# Substitutions in a nanobody against precorrin-2 dehydrogenase

The target is precorrin-2 dehydrogenase from Motiliproteus sp. MSK22-1, and the binder is a nanobody.

Target sequence: MIKTAGPLRPSFALKDEIMDTLPILLRSNSTQALLIGSGSEAAATAQVLVQAKVRVTVISYDPSEPLKRLIDQAEVTHLEKDFEDSDLEERDLVVVADLPEEETENIVARVHRRHIPINVIEHPELSSFYFSD

Starting nanobody: QVQLVESGGGSAQPGGSLRLSCAVSGSNFDLVSVGWFRQAPGKQRELVARIYVVSDRTNYADSVKGRFTISRDNGWNTVYLQSNSLKPEDSAVYYCNVRAVPRDTNKLPKYWGQGTQVTVSS

The predicted pose of the binder on its target:
Amino acid sequence: MIKTAGPLRPSFALKDEIMDTLPILLRSNSTQALLIGSGSEAAATAQVLVQAKVRVTVISYDPSEPLKRLIDQAEVTHLEKDFEDSDLEERDLVVVADLPEEETENIVARVHRRHIPINVIEHPELSSFYFSD
Amino acid sequence: QVQLVESGGGSAQPGGSLRLSCAVSGSNFDLVSVGWFRQAPGKQRELVARIYVVSDRTNYADSVKGRFTISRDNGWNTVYLQSNSLKPEDSAVYYCNVRAVPRDTNKLPKYWGQGTQVTVSS
């Protein structure tokens, strides 16, 4: 571990395991995102995307209350169905949240085969892009 | 259908090294992750290391961190476990495990190899 300092000074060395990333700025008004999930993480992510003016389609059978509000306000397109490969057509990004492990990994494999960037909320090991802070 | 063949097991002295290989073959599936598990007599099978296809991220059991390295070739045809600084406690049957999605189903079966014995003399 490189040093920690009190409230005075930063300096760090890189760790042994380095995750290579390329920071980019993505134009939101030309971006179509597919969000798969129904719970609170899905809702929070949908809200961030909507606020950024990304076009969001949500696949969800039983959306959480916050997600229902976005749907009712027509801020996202809602599809009440199971995910199918045809849902990946014309998508620039995929986000998965709040799904069981097996279903999540199934979607990840199918999205990755098509070379579409995918973020699995809370699972960086299954993600090929990450939201920045 | 996924087929797995482990190789590279054998005997080692304490402090020695072995390189395990898992050849992954078959058609009509998409890989999610490949891992190595081990099972000593009378014990439950435990995760040793896993590598994920999408991210190339790796996970290791605490007992092998810094000594074992999981890696793969560019085509994901073979996944390796380089096992250094071996201890008698590392003696076990090592199994390759693949999580993969057959393209004609929504299921995510786990595929296991037959196992390869690693024996570290005491």

The site spans a helical stretch of the target, from E101 to R113, and a loop from P124 to Y130. The nanobody's CDR1 and CDR3 meet the helix, while CDR2 lies mainly against the loop. Numbering is sequential along each chain, with no antibody scheme applied.

All structures and binding outcomes here are computed, not measured. Each trial makes substitutions in the best design so far, called the parent, and is judged against it.

## Trial 1: P102->D and K107->S

This variant is predicted to gain in binding over the parent. In CDR3, position 102 has no lasting target contact with either residue, and position 107 only grazes target N106 before and after. The pair makes the loop more negative and removes a proline's constraint, but the contacts do not explain the gain. Both substitutions are carried forward.

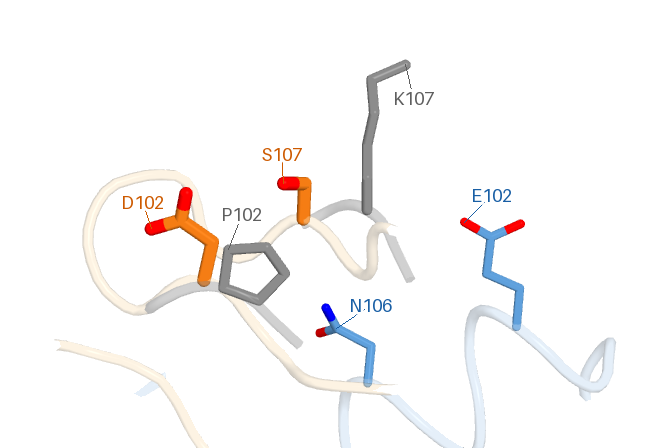
P102->D and K107->S near target E102 and N106, with old side chains in gray, new ones in orange and target residues in blue. Each close-up shows one of several predicted models, with close polar atoms joined by dashes; only those that persist from model to model count as bonds in the text.

## Trial 2: R99->K

R99->K is expected to make the nanobody a better binder than its parent. In CDR3, R99 forms a salt bridge with target E105, whereas K99 bridges both E101 and E105. Lysine's compact charged tip may fit well between these glutamates, which lie one helical turn apart. K99 is kept.

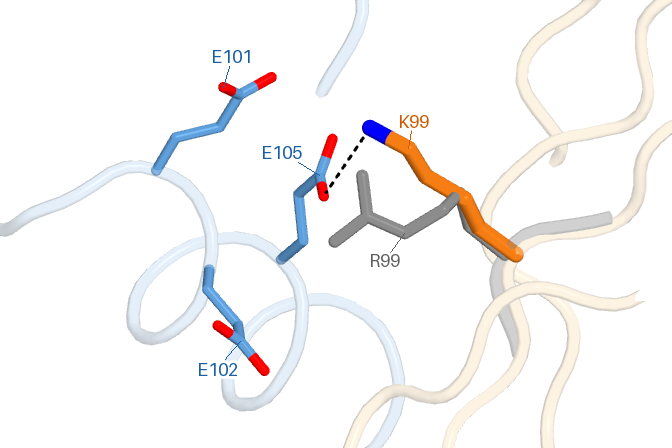
R99->K beside target E101, E102 and E105.

## Trial 3: R103->N

With R103->N, predicted affinity goes down. The binder's R103, in CDR3, packs against target R113 despite their shared positive charge, and the shorter asparagine hardly reaches it. Arginines can stack against one another, so the lost packing may be worth more than the relief from repulsion. The parent keeps R103.

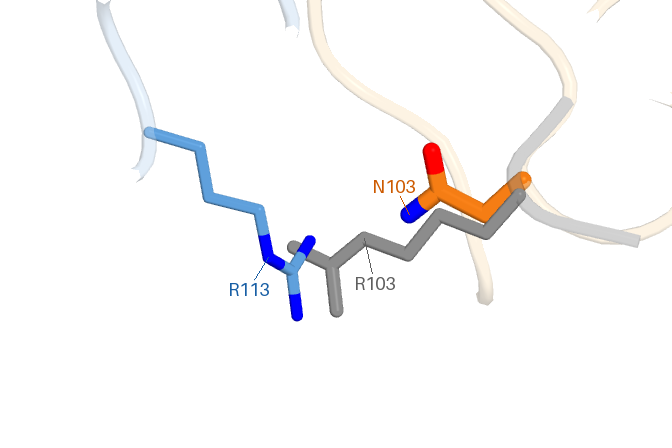
R103->N beside target R113.

## Trial 4: R57->I, P109->G and K110->E

The computed outcome for these three substitutions is a gain over the parent. In CDR2, R57 packs against target P124 and E125 and hydrogen-bonds to Y130. Isoleucine gives up the hydrogen bond but keeps the packing, plausibly because it suits the nonpolar proline ring.

Binder positions 109 and 110, in CDR3, have no persistent target contact before or after. Loop flexibility or overall charge could matter, but no single substitution can be credited. All three enter the parent.

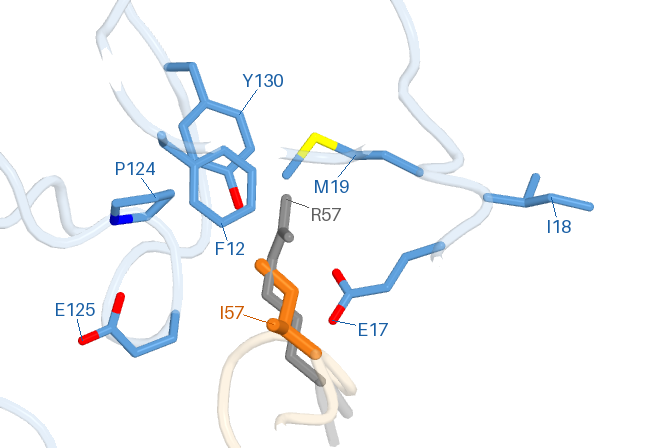
R57->I among target residues including M19, P124, E125 and Y130.

## Trial 5: K99->R

K99->R probably makes little difference to predicted binding. Lysine bridges target E101 and E105, and the restored arginine bridges E102 and E105. In trial 2, arginine reached only E105, which suggests that engaging two glutamates matters more than which basic residue does it. K99 stays.

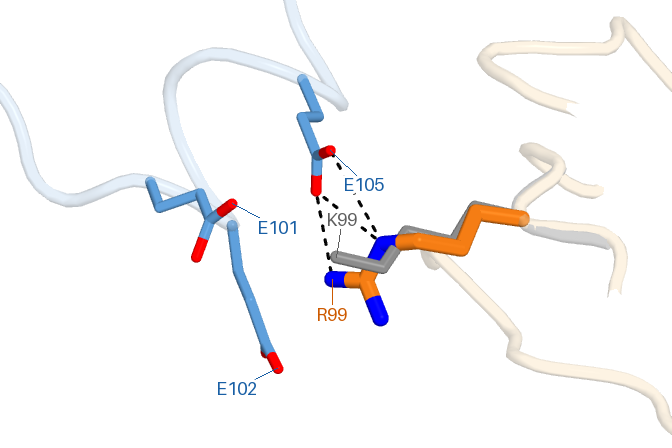
K99->R beside target E101, E102 and E105.

## Trial 6: V53->P, S55->T and K99->R

For this variant, the prediction is a large loss of binding relative to the parent. In the parent's CDR2, V53 brushes target H112, while S55 packs against E125 and hydrogen-bonds to its backbone. The variant cannot be placed reliably on the target, so its contacts are unknown.

K99->R was neutral alone, which casts suspicion on the CDR2 pair. Proline could distort the loop, or threonine's extra methyl could crowd the serine's position. None of the three is retained.

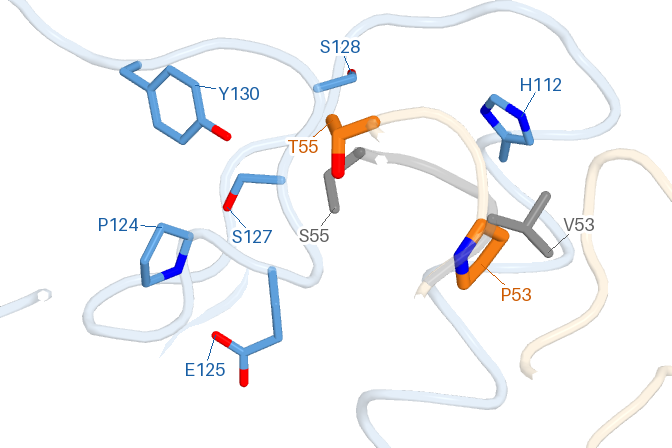
V53->P and S55->T, laid onto the parent's pose, near target H112, P124, E125, S127, S128 and Y130.

## Trial 7: Y52->H and I57->H

These CDR2 substitutions are expected to leave the binder inferior to its parent. Y52 packs against target E125 and L126, and I57 against P124 and E125. Each histidine keeps only the contact with E125. The polar rings seem less able to cover the nonpolar leucine and proline, though their separate costs are unknown. The parent is unchanged.

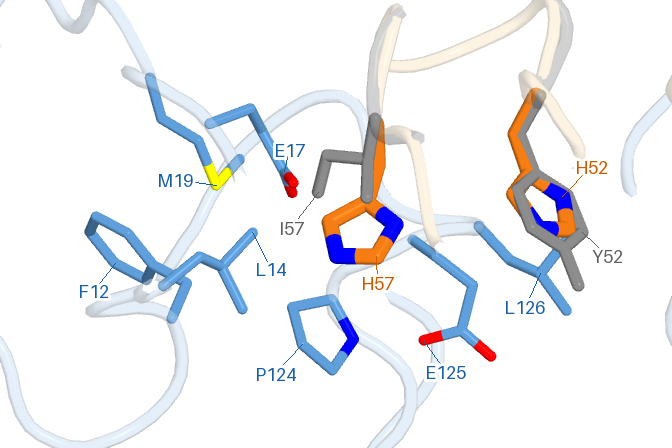
Y52->H and I57->H near target residues including P124, E125 and L126.

## Trial 8: N106->L and S107->L

Predicted affinity stays level with this CDR3 pair. Whether asparagine or leucine, binder residue 106 packs against target R110 and uses its backbone to hydrogen-bond to the target's own N106. Residue 107 remains at the fringe of the interface. A backbone bond can survive a side-chain swap, and the added hydrophobic bulk apparently finds nothing new to cover. Neither leucine is adopted.

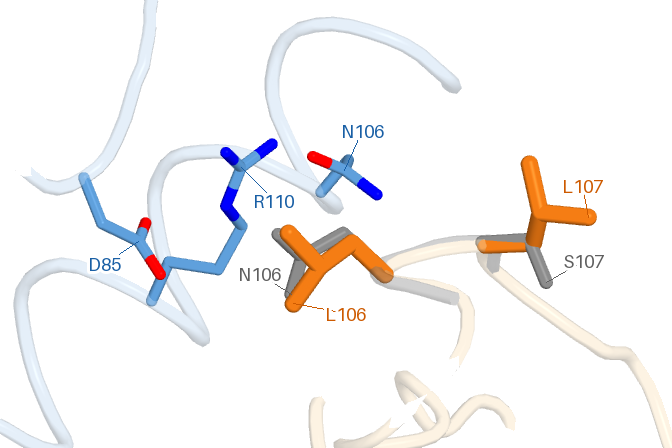
N106->L and S107->L near target D85, N106 and R110.

## Trial 9: S55->F and I57->K

Against the parent, the computed outcome is a large loss. Phenylalanine at 55 packs against target S127 and S128 but lacks serine's hydrogen bond to the E125 backbone. Lysine at 57 contacts target M19 and E125 and leaves P124.

The binder's V54 also loses target V108, S127 and S128. The bulky ring may displace this neighbor and unsettle CDR2, although lysine could share the blame. Both substitutions are dropped.

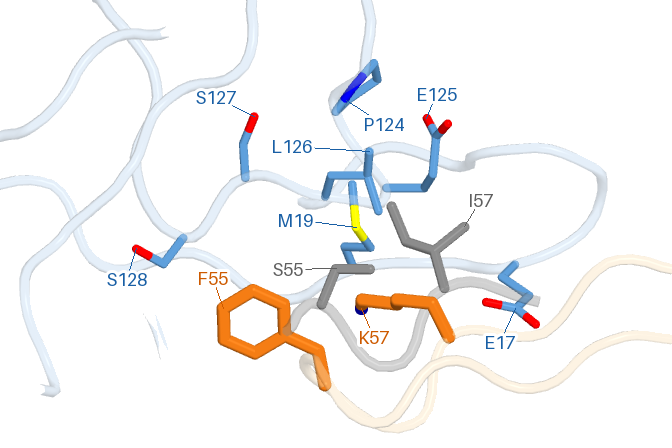
S55->F and I57->K near target M19 and the loop from P124 to S128.

## Trial 10: Y52->R and V54->Y

This pair is predicted to impair binding severely. Arginine at 52 keeps target L126 and gains a salt bridge with E105, but leaves E125. V54 nestles among target V108, H112, L126, S127 and S128, whereas tyrosine there touches only H112.

Elsewhere, binder D30, S55 and I57 lose packing against target R113, E125 and P124, respectively, while binder N106 gains hydrogen bonds to target D85 and R113. Such widespread change suggests a shifted pose, perhaps because tyrosine is too large for valine's niche. The parent stands.

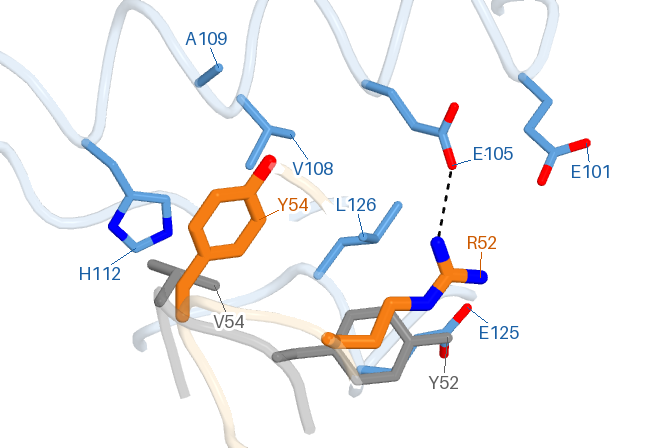
Y52->R and V54->Y near target residues including E105, V108, H112, E125 and L126.

## Trial 11: T58->S

For T58->S, modelled binding is at parity with the parent. This CDR2 threonine only skims target E17, and serine makes no lasting contact. So marginal a contact probably contributes little. T58 remains.

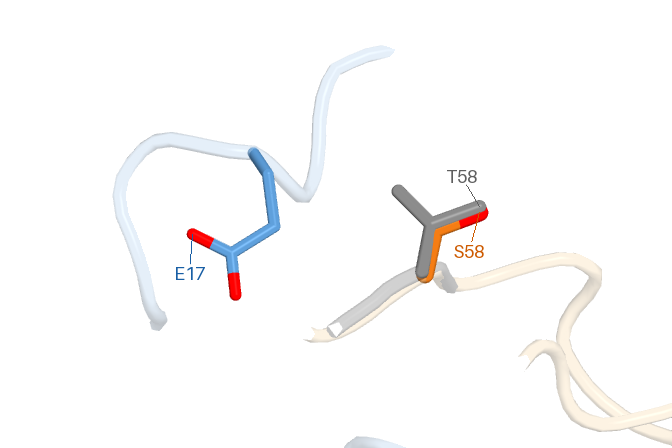
T58->S near target E17.

## Trial 12: S55->D and I57->V

The two substitutions are expected to make the binder far weaker than its parent. Aspartate at 55 loses serine's hydrogen bond and packing with target E125 and only grazes S127. The shorter valine at 57 retains target E125 but not P124, and binder V54 loses target V108. A negative charge beside a glutamate is a plausible cause, but this trial cannot separate it from the trimming of I57. Neither is kept.

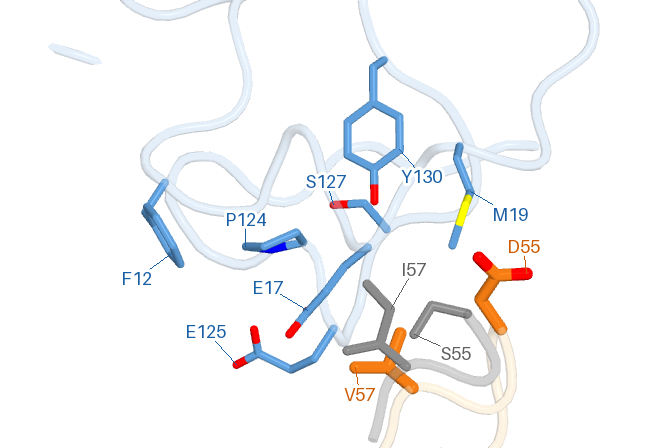
S55->D and I57->V near target residues including P124, E125, S127 and Y130.

## Trial 13: V101->H

With V101->H, computed affinity is essentially flat. This CDR3 valine packs against target N106, A109 and R110. Histidine keeps the last two and hydrogen-bonds to the first, which binder L108 now also touches. However, binder V54 loses target V108, and binder N106 loses target R110. The gains and losses may cancel, and V101 stays.

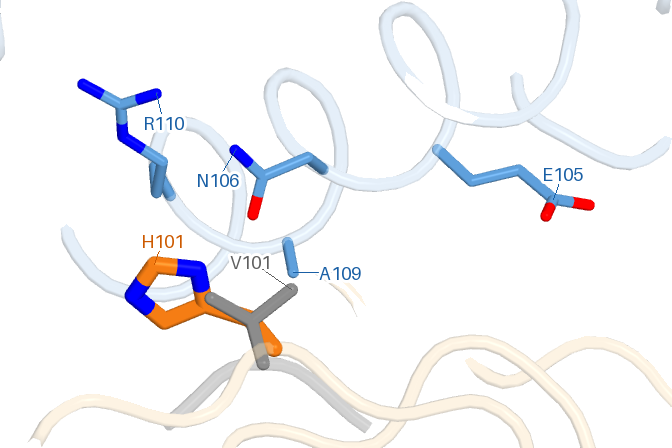
V101->H beside target E105, N106, A109 and R110.

## Trial 14: L108->F

The predicted outcome for L108->F is a wash. In CDR3, leucine packs against target E102 and E105. Phenylalanine keeps both and adds target N106, while the binder's N106 gains a hydrogen bond to target D85. There seems to be room for a ring, but covering more of this polar surface brings no evident benefit. L108 is retained.

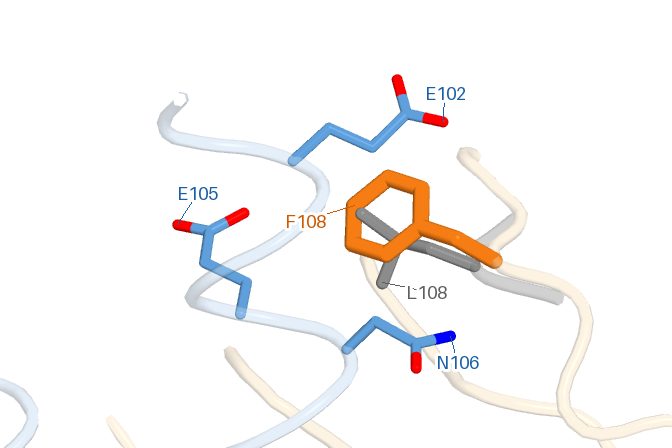
L108->F beside target E102, E105 and N106.

## Trial 15: D30->E and N106->F

This pair probably impairs binding, according to the prediction. In CDR1, residue 30 packs and forms a salt bridge with target R113 as either aspartate or glutamate. Phenylalanine at binder position 106 keeps the backbone bond to target N106 and the packing on R110, and adds contact with D85. These contacts do not account for the loss, and it cannot be assigned to either substitution. Both are discarded.

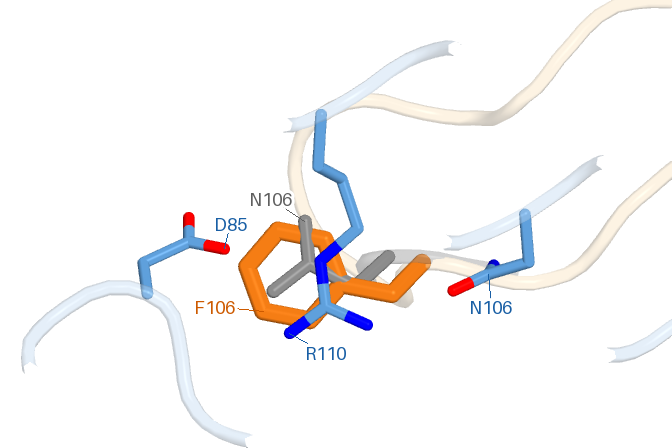
N106->F near target D85, N106 and R110.

## Trial 16: S55->D

S55->D alone gives a large predicted loss relative to the parent. Serine's bond to the backbone of target E125 disappears, and aspartate holds no stable contact. Binder V54 loses target V108, and binder I57 loses target P124.

This substitution is therefore enough to produce a loss like that of trial 12. Aspartate cannot donate a hydrogen bond as serine does and may be repelled by E125, loosening the neighboring contacts. S55 stays.

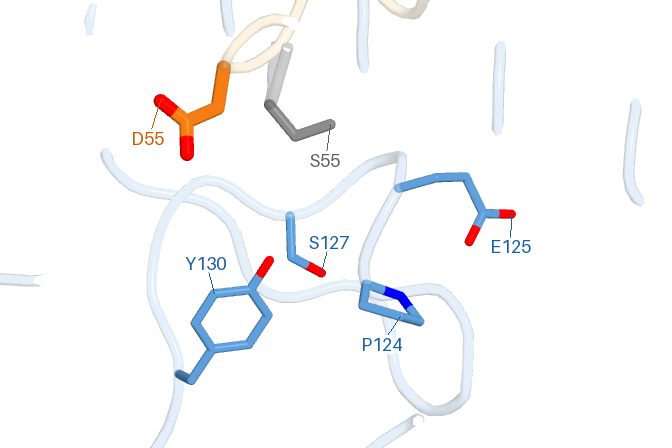
S55->D near target P124, E125, S127 and Y130.

## The resulting design

The best design is the one from trial 4, carrying R57->I, R99->K, P102->D, K107->S, P109->G and K110->E. It is predicted to bind far better than the starting nanobody, and its interface is modelled with confidence.

Final nanobody: QVQLVESGGGSAQPGGSLRLSCAVSGSNFDLVSVGWFRQAPGKQRELVARIYVVSDITNYADSVKGRFTISRDNGWNTVYLQSNSLKPEDSAVYYCNVKAVDRDTNSLGEYWGQGTQVTVSS

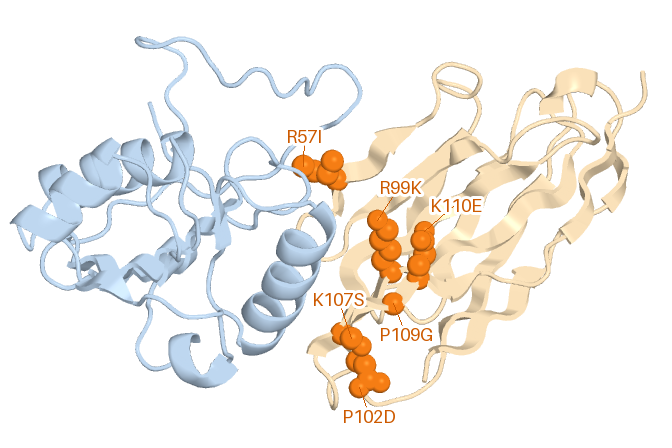
The final complex, with the target in pale blue, the binder in pale orange and side chains that differ from the start as orange spheres.

## What this target wants

At the target's loop, the predictions favor a closely fitted CDR2. That means a small hydrogen-bonding serine at 55 against the E125 backbone, a compact valine at 54 between helix and loop, tyrosine at 52 over L126, and isoleucine at 57 against P124. Every variant that replaces S55 fares far worse, though only aspartate is tested alone.

Along the helix, they favor lysine or arginine at binder position 99, placed to reach target E105 and a second glutamate. Target R113 is best met by the binder's acidic D30 and long R103. Binder V32, V101, N106 and L108 complete the interface, with histidine tolerated at 101, leucine at 106 and phenylalanine at 108, all without predicted gain.

The predictions argue against acid at 55 and against shortening R103 to asparagine. From combined substitutions, they also caution against bulky rings at 54 or 55, proline at 53, and histidines at 52 and 57. Extra contacts alone are not enough, and designs fare best when the existing CDR2 fit is preserved.